# Fitting a nanobody to a LytTR family protein

A surface that mixes charged groups, greasy side chains and exposed backbone poses a chemical problem: a binder must cover the nonpolar parts while replacing the hydrogen bonds that the polar parts make with water. Here that surface, built largely from loops, belongs to a LytTR family DNA-binding domain-containing protein from Telluribacter. All structures and binding effects below are computed predictions, not laboratory measurements.

Target sequence: MHLYPSVSTPKVPSVHVGAHTHVNPNTIVRMVALRNYTQLFFTDRKSFIVSRTLKYLEETLQPYGNFVRINRHESVNELYVKKCLKSGVVILRDESRIVPSRRRAKKTFEYFNGVQRLY

Starting nanobody: QVQLQESGGGLVQPGGSLRLSCIASGRTPGILQMGWFRQVPGKERTFVSGIKMLSDKTYYVNSVKGRFTISRDRAKNTVYLQMNSLKPEDTAVYYCAARLYLSPEYYWGQGTQVTVSS

Computed backbone of the complex, before any changes:
Amino acid sequence: MHLYPSVSTPKVPSVHVGAHTHVNPNTIVRMVALRNYTQLFFTDRKSFIVSRTLKYLEETLQPYGNFVRINRHESVNELYVKKCLKSGVVILRDESRIVPSRRRAKKTFEYFNGVQRLY
Amino acid sequence: QVQLQESGGGLVQPGGSLRLSCIASGRTPGILQMGWFRQVPGKERTFVSGIKMLSDKTYYVNSVKGRFTISRDRAKNTVYLQMNSLKPEDTAVYYCAARLYLSPEYYWGQGTQVTVSS
Repeated sequence: MHLYPSVSTPKVPSVHVGAHTHVNPNTIVRMVALRNYTQLFFTDRKSFIVSRTLKYLEETLQPYGNFVRINRHESVNELYVKKCLKSGVVILRDESRIVPSRRRAKKTFEYFNGVQRLY
Repeated sequence: QVQLQESGGGLVQPGGSLRLSCIASGRTPGILQMGWFRQVPGKERTFVSGIKMLSDKTYYVNSVKGRFTISRDRAKNTVYLQMNSLKPEDTAVYYCAARLYLSPEYYWGQGTQVTVSS
């Protein structure tokens, strides 16, 4: 028999995203690919660019949150999605609009509609 | 309101194996991923392995690939970490972790000690 209580609030791990910078993944709102670079947008600091691809960052961050690719150039942190229209257009809490690629439009809507139904 | 209870730690010789278990209780349908982190005294808790509950896709830090395998039992709300070919550098407290939909924080177990020593 072991301890029953769980520890629910240890410090959130920082993640190295490039440029010798570690960030709290929960503060990343979205990531935008710029050829072989990626611009990261935050709730608590100015955006900056790292010399890592969007794909690389998605793989690095997946243990720490749910980042959803919307189109060829953009991934969003689901924490900051306000809603997703039937068209697949994603509206962020700051009212920014992210238009899905045609191939991803249905899948994007189904993802956000599906996770909301779990809760 | 998720509670995590780990088991399976212990003392083992280099090259040995251990299987860690983590049982989740409480609001378990909302868990989107579970996994394992480990911590050596004086250092930060670091990612070891995780599994996405909707897709069963698994993830590993490079230092454990090929040696550790994460799996789950849907019927028992249990996640396992099979640790093979253990090395002294795997010595740490292993913590089960869970992340819920729209939650910015992890839920953590109490940890289980794994010691690899001859």

Numbering runs sequentially along each chain, without an antibody scheme. Each trial changes the baseline, meaning the best design so far, and is compared with it.

## Trial 1: L to R at position 54, R to L at position 99

Binder L54, in CDR2, only grazes target V115 and L118. Binder R99, in CDR3, lies against target Y64 and G65 and hydrogen-bonds to N26 and the Y64 backbone. Exchanging their residue types is predicted to stabilize the complex, and both changes are kept.

In a shifted pose, R54 forms a salt bridge with target E78 and a hydrogen bond to the Y111 backbone, while L99 makes only light contacts. Binder L32 also settles against target E78. The new charge pair plausibly helps, though this trial cannot separate the changes.

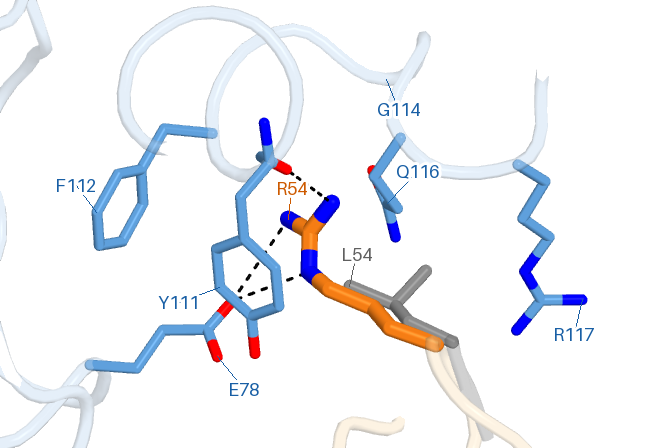
L to R at position 54 (old side chain gray, new orange), with the old binder overlaid on the new pose near target E78 and Y111 (blue). Dashes in these pictures mark polar contacts in a single prediction; the text follows the consensus of the predictions, so the two can differ.

## Trial 2: S to W at position 103, P to F at position 104

Binder S103 brushes target L79, and the backbone of binder P104 hydrogen-bonds to target N26. With aromatics at both positions, the design ranks far worse. No reliable pose emerges, so contacts cannot explain the result; losing proline's rigidity is one possibility.

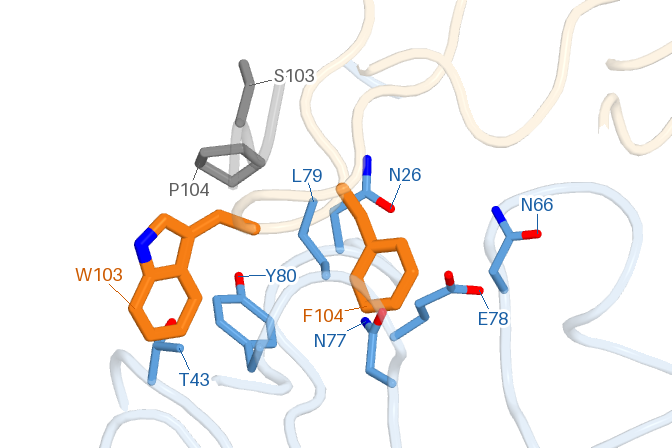
S to W at position 103 and P to F at position 104, overlaid on the earlier pose near target N26, L79 and Y80.

## Trial 3: P to F at position 29, Q to L at position 33, S to T at position 55

Binder P29 and S55 have no steady contacts, while Q33 hydrogen-bonds to target N66 and the P63 backbone. Replacing all three gives a far better predicted binder, which becomes the baseline.

F29 rests on target Y119, L33 covers target G65, and T55 skims target Y111. Binder K52 adds a hydrogen bond to target Q62. Leucine may suit the flat surface at a glycine, but no single change can take the credit.

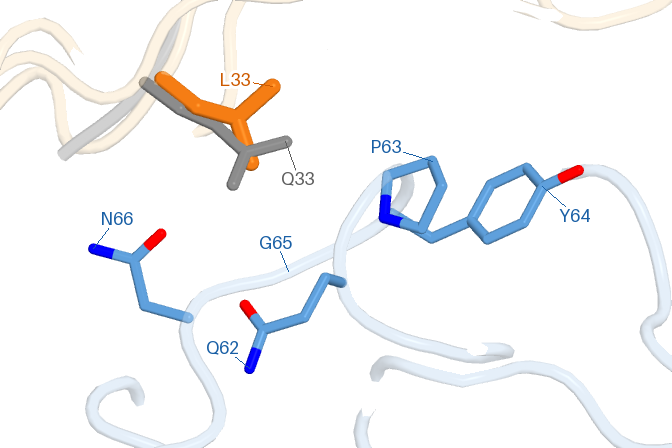
Q to L at position 33, beside target P63, G65 and N66.

## Trial 4: L to Q at position 33, R to E at position 54, L to R at position 99

Binder L33 and L99 touch target G65 and L79 respectively, and R54 pairs with target E78. Two reversions plus a charge reversal are predicted to destabilize the complex greatly.

The pose shifts. Q33 and R99 recover their original hydrogen bonds, but E54 has no steady contact. Repulsion from target E78 is a likely contributor.

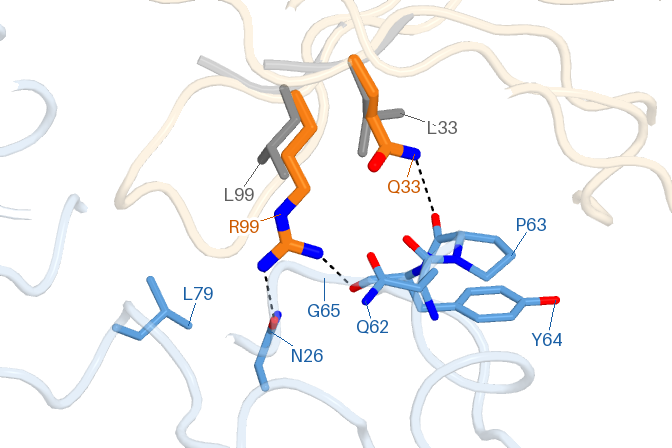
L to Q at position 33 and L to R at position 99, with the old binder overlaid on the new pose near target N26, P63 and Y64.

## Trial 5: R to V at position 54

Binder R54 contacts target E78, Y111 and V115, combining packing with polar bonds. With valine as the only change, the design ranks far worse.

V54 lies against target Y111, G114, V115 and L118, but offers neither the salt bridge nor the hydrogen bond. Nonpolar contact apparently cannot replace them.

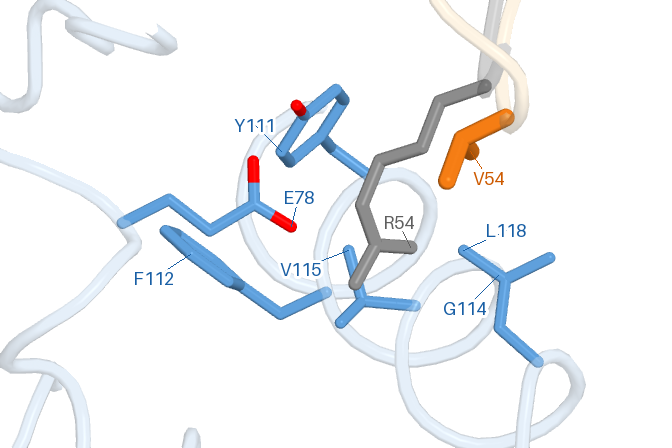
R to V at position 54, among target E78, Y111, V115 and L118.

## Trial 6: L to Q at position 32, R to S at position 54

Binder L32 and R54 both lean on target E78. Glutamine and serine in their places make a much poorer predicted binder, with no dependable pose. Serine cannot supply arginine's charge, but each change's share of the loss is unknown.

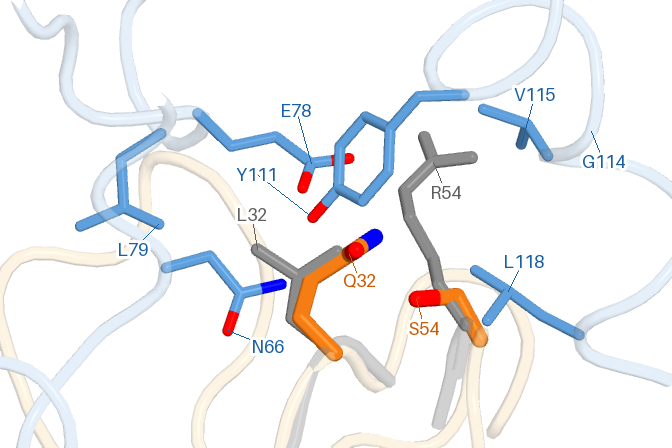
L to Q at position 32 and R to S at position 54, overlaid on the earlier pose near target E78 and Y111.

## Trial 7: S to N at position 103, P to I at position 104

Binder S103 sits at the edge of target L79, and P104 bonds through its backbone to target N26. The asparagine and isoleucine pair ranks far worse.

N103 still grazes target L79, and I104 keeps the backbone bond while adding contact with target Y80. These contacts do not explain the loss. Proline may help hold CDR3 in shape.

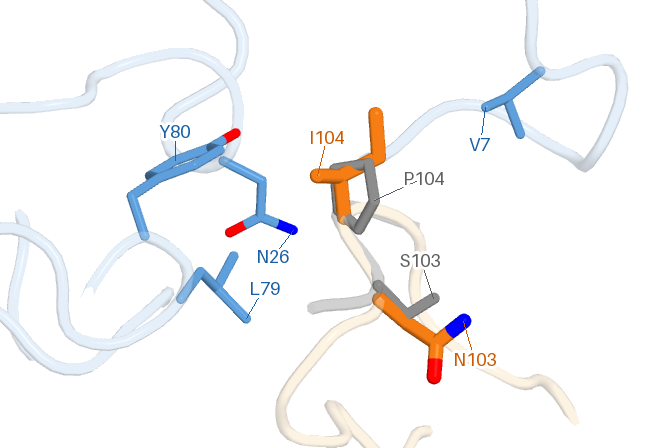
S to N at position 103 and P to I at position 104, near target N26, L79 and Y80.

## Trial 8: L to G at position 102

Binder L102 presses against target R93. Removing its side chain is predicted to stabilize the complex, and G102 joins the baseline.

Glycine itself hardly meets the target, but binder Y101 now touches target Y119, and binder R54 hydrogen-bonds to that same tyrosine. Less bulk or more backbone freedom may let these side chains seat better.

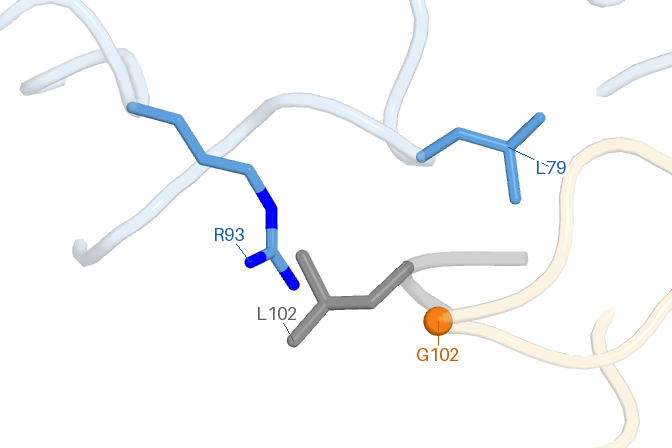
L to G at position 102, near target L79 and R93.

## Trial 9: Y to M at position 59

Binder Y59, in CDR2, rests on target Q62. Methionine here gives a far poorer predicted binder.

M59 reaches target Q62 and P63, yet binder L33 leaves target G65, and binder K52 and R54 lose hydrogen bonds to target Q62 and Y119 respectively. The rigid ring may support the wider interface better than a flexible chain.

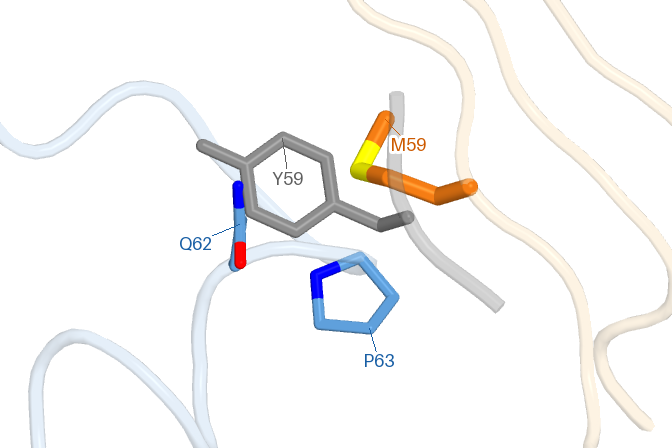
Y to M at position 59, beside target Q62 and P63.

## Trial 10: L to H at position 32

Binder L32, in CDR1, lies against target E78. Histidine in its place ranks far worse, and no trustworthy pose is available to inspect. A flat, polar ring may fit poorly in the space that leucine fills.

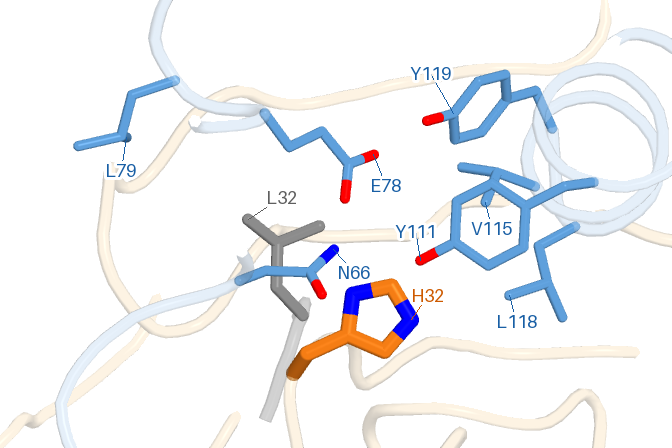
L to H at position 32, near target N66, E78 and L79.

## Trial 11: Y to T at position 59, L to G at position 100, S to N at position 103

Binder Y59 contacts target Q62, while L100 and S103 only brush target L79. Changing all three is predicted to destabilize the complex substantially.

The new residues keep the same partners, but binder R54 and Y101 both lose target Y119. Removing the ring at position 59 may contribute, as in trial 9, although the CDR3 changes could also matter.

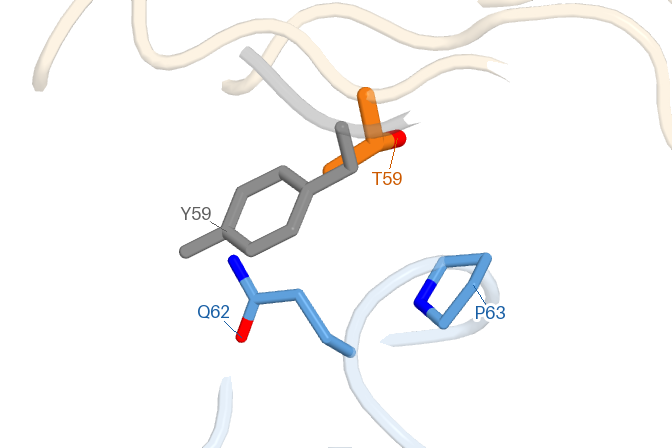
Y to T at position 59, beside target Q62 and P63.

## Trial 12: R to L at position 54

Binder R54 now holds target E78 by a salt bridge, hydrogen-bonds to target Y119 and the Y111 backbone, and touches F112 and L118. Restoring the starting leucine ranks far worse.

L54 meets the same target residues as valine did, and binder Y101 loses its packing against target E78 and L79. Two nonpolar replacements now suggest that arginine's charged, hydrogen-bonding tip is what matters.

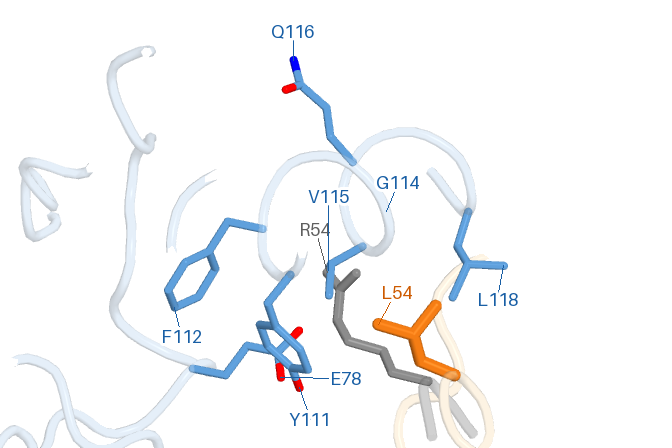
R to L at position 54, among target E78, Y111, V115 and L118.

## Trial 13: S to Y at position 103

Binder S103 makes glancing contact with target L79. With tyrosine the design ranks about the same, and the baseline keeps serine.

Y103 engages the target no more closely, so this position seems to have spare room. That tolerance casts suspicion on the proline changes in trials 2 and 7, without isolating them.

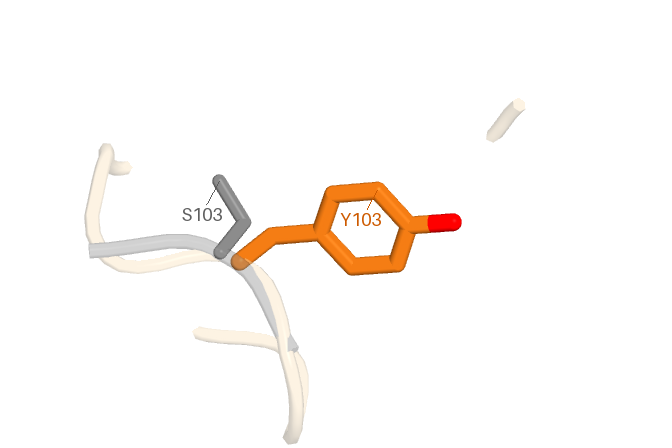
S to Y at position 103, with no target residue near enough to draw.

## Trial 14: L to G at position 32

Binder L32 sits against target E78, and glycine removes that side chain entirely. The result is a much poorer predicted binder.

The pose moves, G32 makes no steady contact, and binder R54 loses its salt bridge to target E78. Taken with the histidine result, this suggests that leucine's shape and nonpolar bulk help position the charge pair.

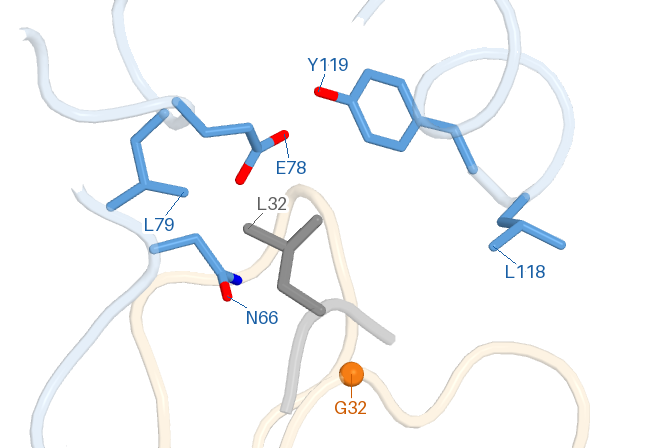
L to G at position 32, near target N66, E78 and L79.

## Trial 15: Y to F at position 101

Binder Y101 nestles among target E78, L79, R93 and Y119, hydrogen-bonding to R93 and the V81 backbone. Removing its hydroxyl is predicted to destabilize the complex.

F101 retains contact with target E78 and L79 but makes neither hydrogen bond. The hydroxyl probably anchors the ring in place.

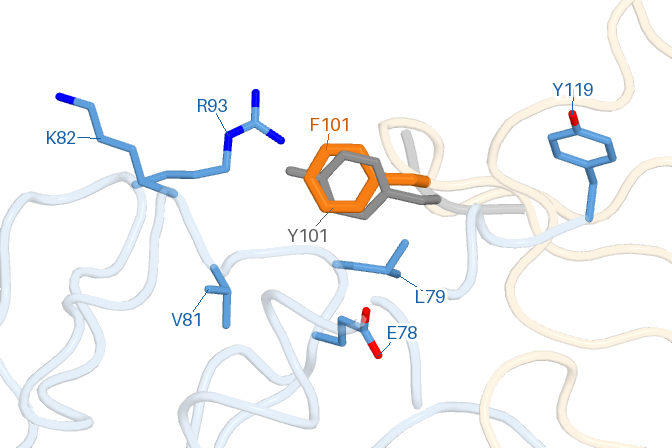
Y to F at position 101, among target E78, L79, V81 and R93.

## Trial 16: G to R at position 30

Binder G30 just reaches target L118. With arginine here, the design ranks worse.

R30 finds no steady partner, and binder R54 and Y101 lose their contacts with target Y119. The larger residue may disturb CDR1 and its neighbors while adding nothing of its own.

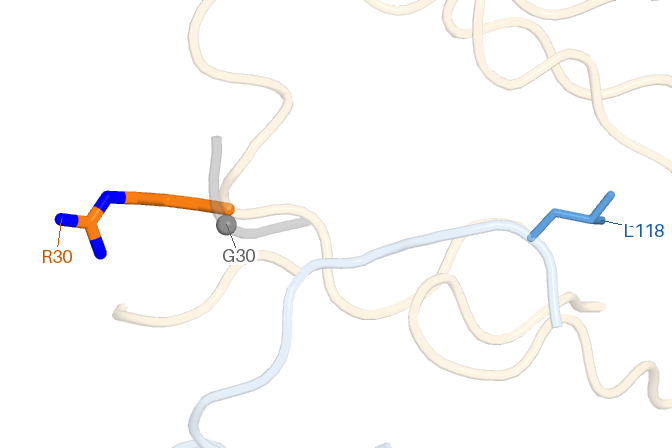
G to R at position 30, near target L118.

## Trial 17: L to I at position 100, Y to R at position 101, P to A at position 104

Binder L100 grazes target L79, Y101 packs and bonds around target E78, V81 and R93, and P104 bonds to target N26. The triple change gives a poorer predicted binder.

I100 and A104 preserve the old contacts. R101 forms a salt bridge with target E78 and bonds to the E78 and V81 backbones, but the ring's packing is gone. That trade may be unfavorable, though the other changes cloud the reading.

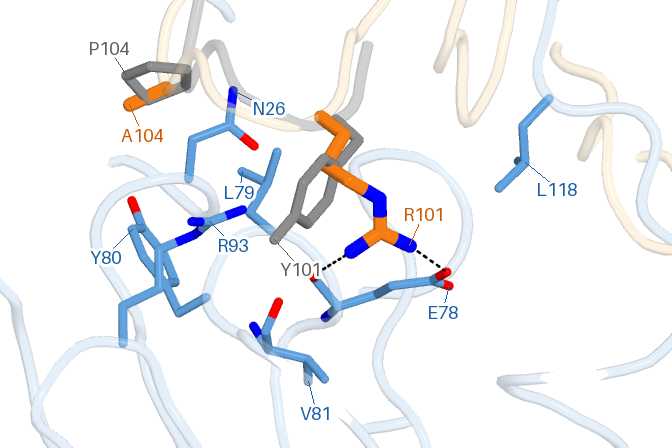
Y to R at position 101 and P to A at position 104, near target N26, E78 and V81.

## Trial 18: F to I at position 29

In the current baseline, binder F29 no longer has a steady target contact. Isoleucine leaves the ranking essentially unchanged, so F29 stays. I29 only skims target L118, consistent with a peripheral position that does not need a ring.

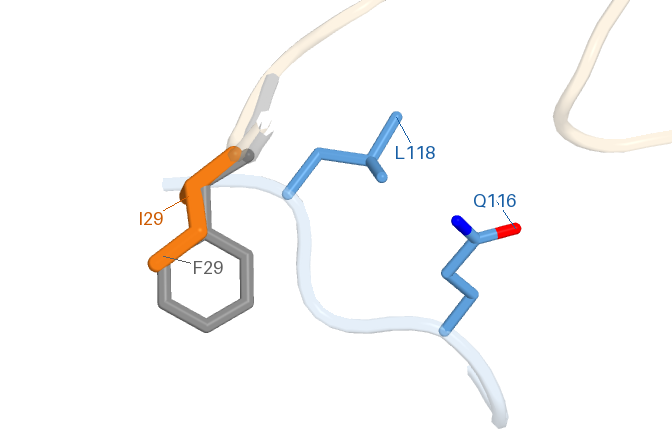
F to I at position 29, near target Q116 and L118.

## What this target wants from a binder

The best design is the baseline from trial 8, carrying F29, L33, R54, T55, L99 and G102. It ranks far better than the start, and its interface is predicted with confidence.

Final nanobody: QVQLQESGGGLVQPGGSLRLSCIASGRTFGILLMGWFRQVPGKERTFVSGIKMRTDKTYYVNSVKGRFTISRDRAKNTVYLQMNSLKPEDTAVYYCAALLYGSPEYYWGQGTQVTVSS

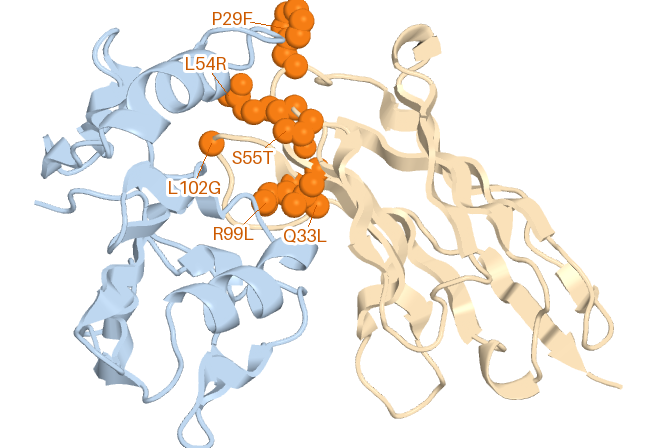
The whole final complex, with the target pale blue, the binder pale orange and side chains that differ from the start as orange spheres.

The predictions favor surrounding target E78 with complementary binder side chains: arginine at 54 for charge and hydrogen bonds, leucine at 32 for nonpolar support, and tyrosine at 101 for both ring and hydroxyl.

Along target Q62 to N66, they favor tyrosine at binder position 59. Binder L33, K52, Y106 and the framework residues F37 and F47 also cover this stretch, although none is tested alone. In CDR3, glycine is preferred to leucine at 102, and keeping P104 looks prudent, though that evidence comes only from combined changes. Binder positions 29 and 103 show some tolerance.

The predictions argue against nonpolar or acidic residues at binder position 54, glycine or polar residues at 32, arginine at 30, and giving up either tyrosine at 59 or 101. They favor preserving the surrounding network of bonds over simply adding local contacts.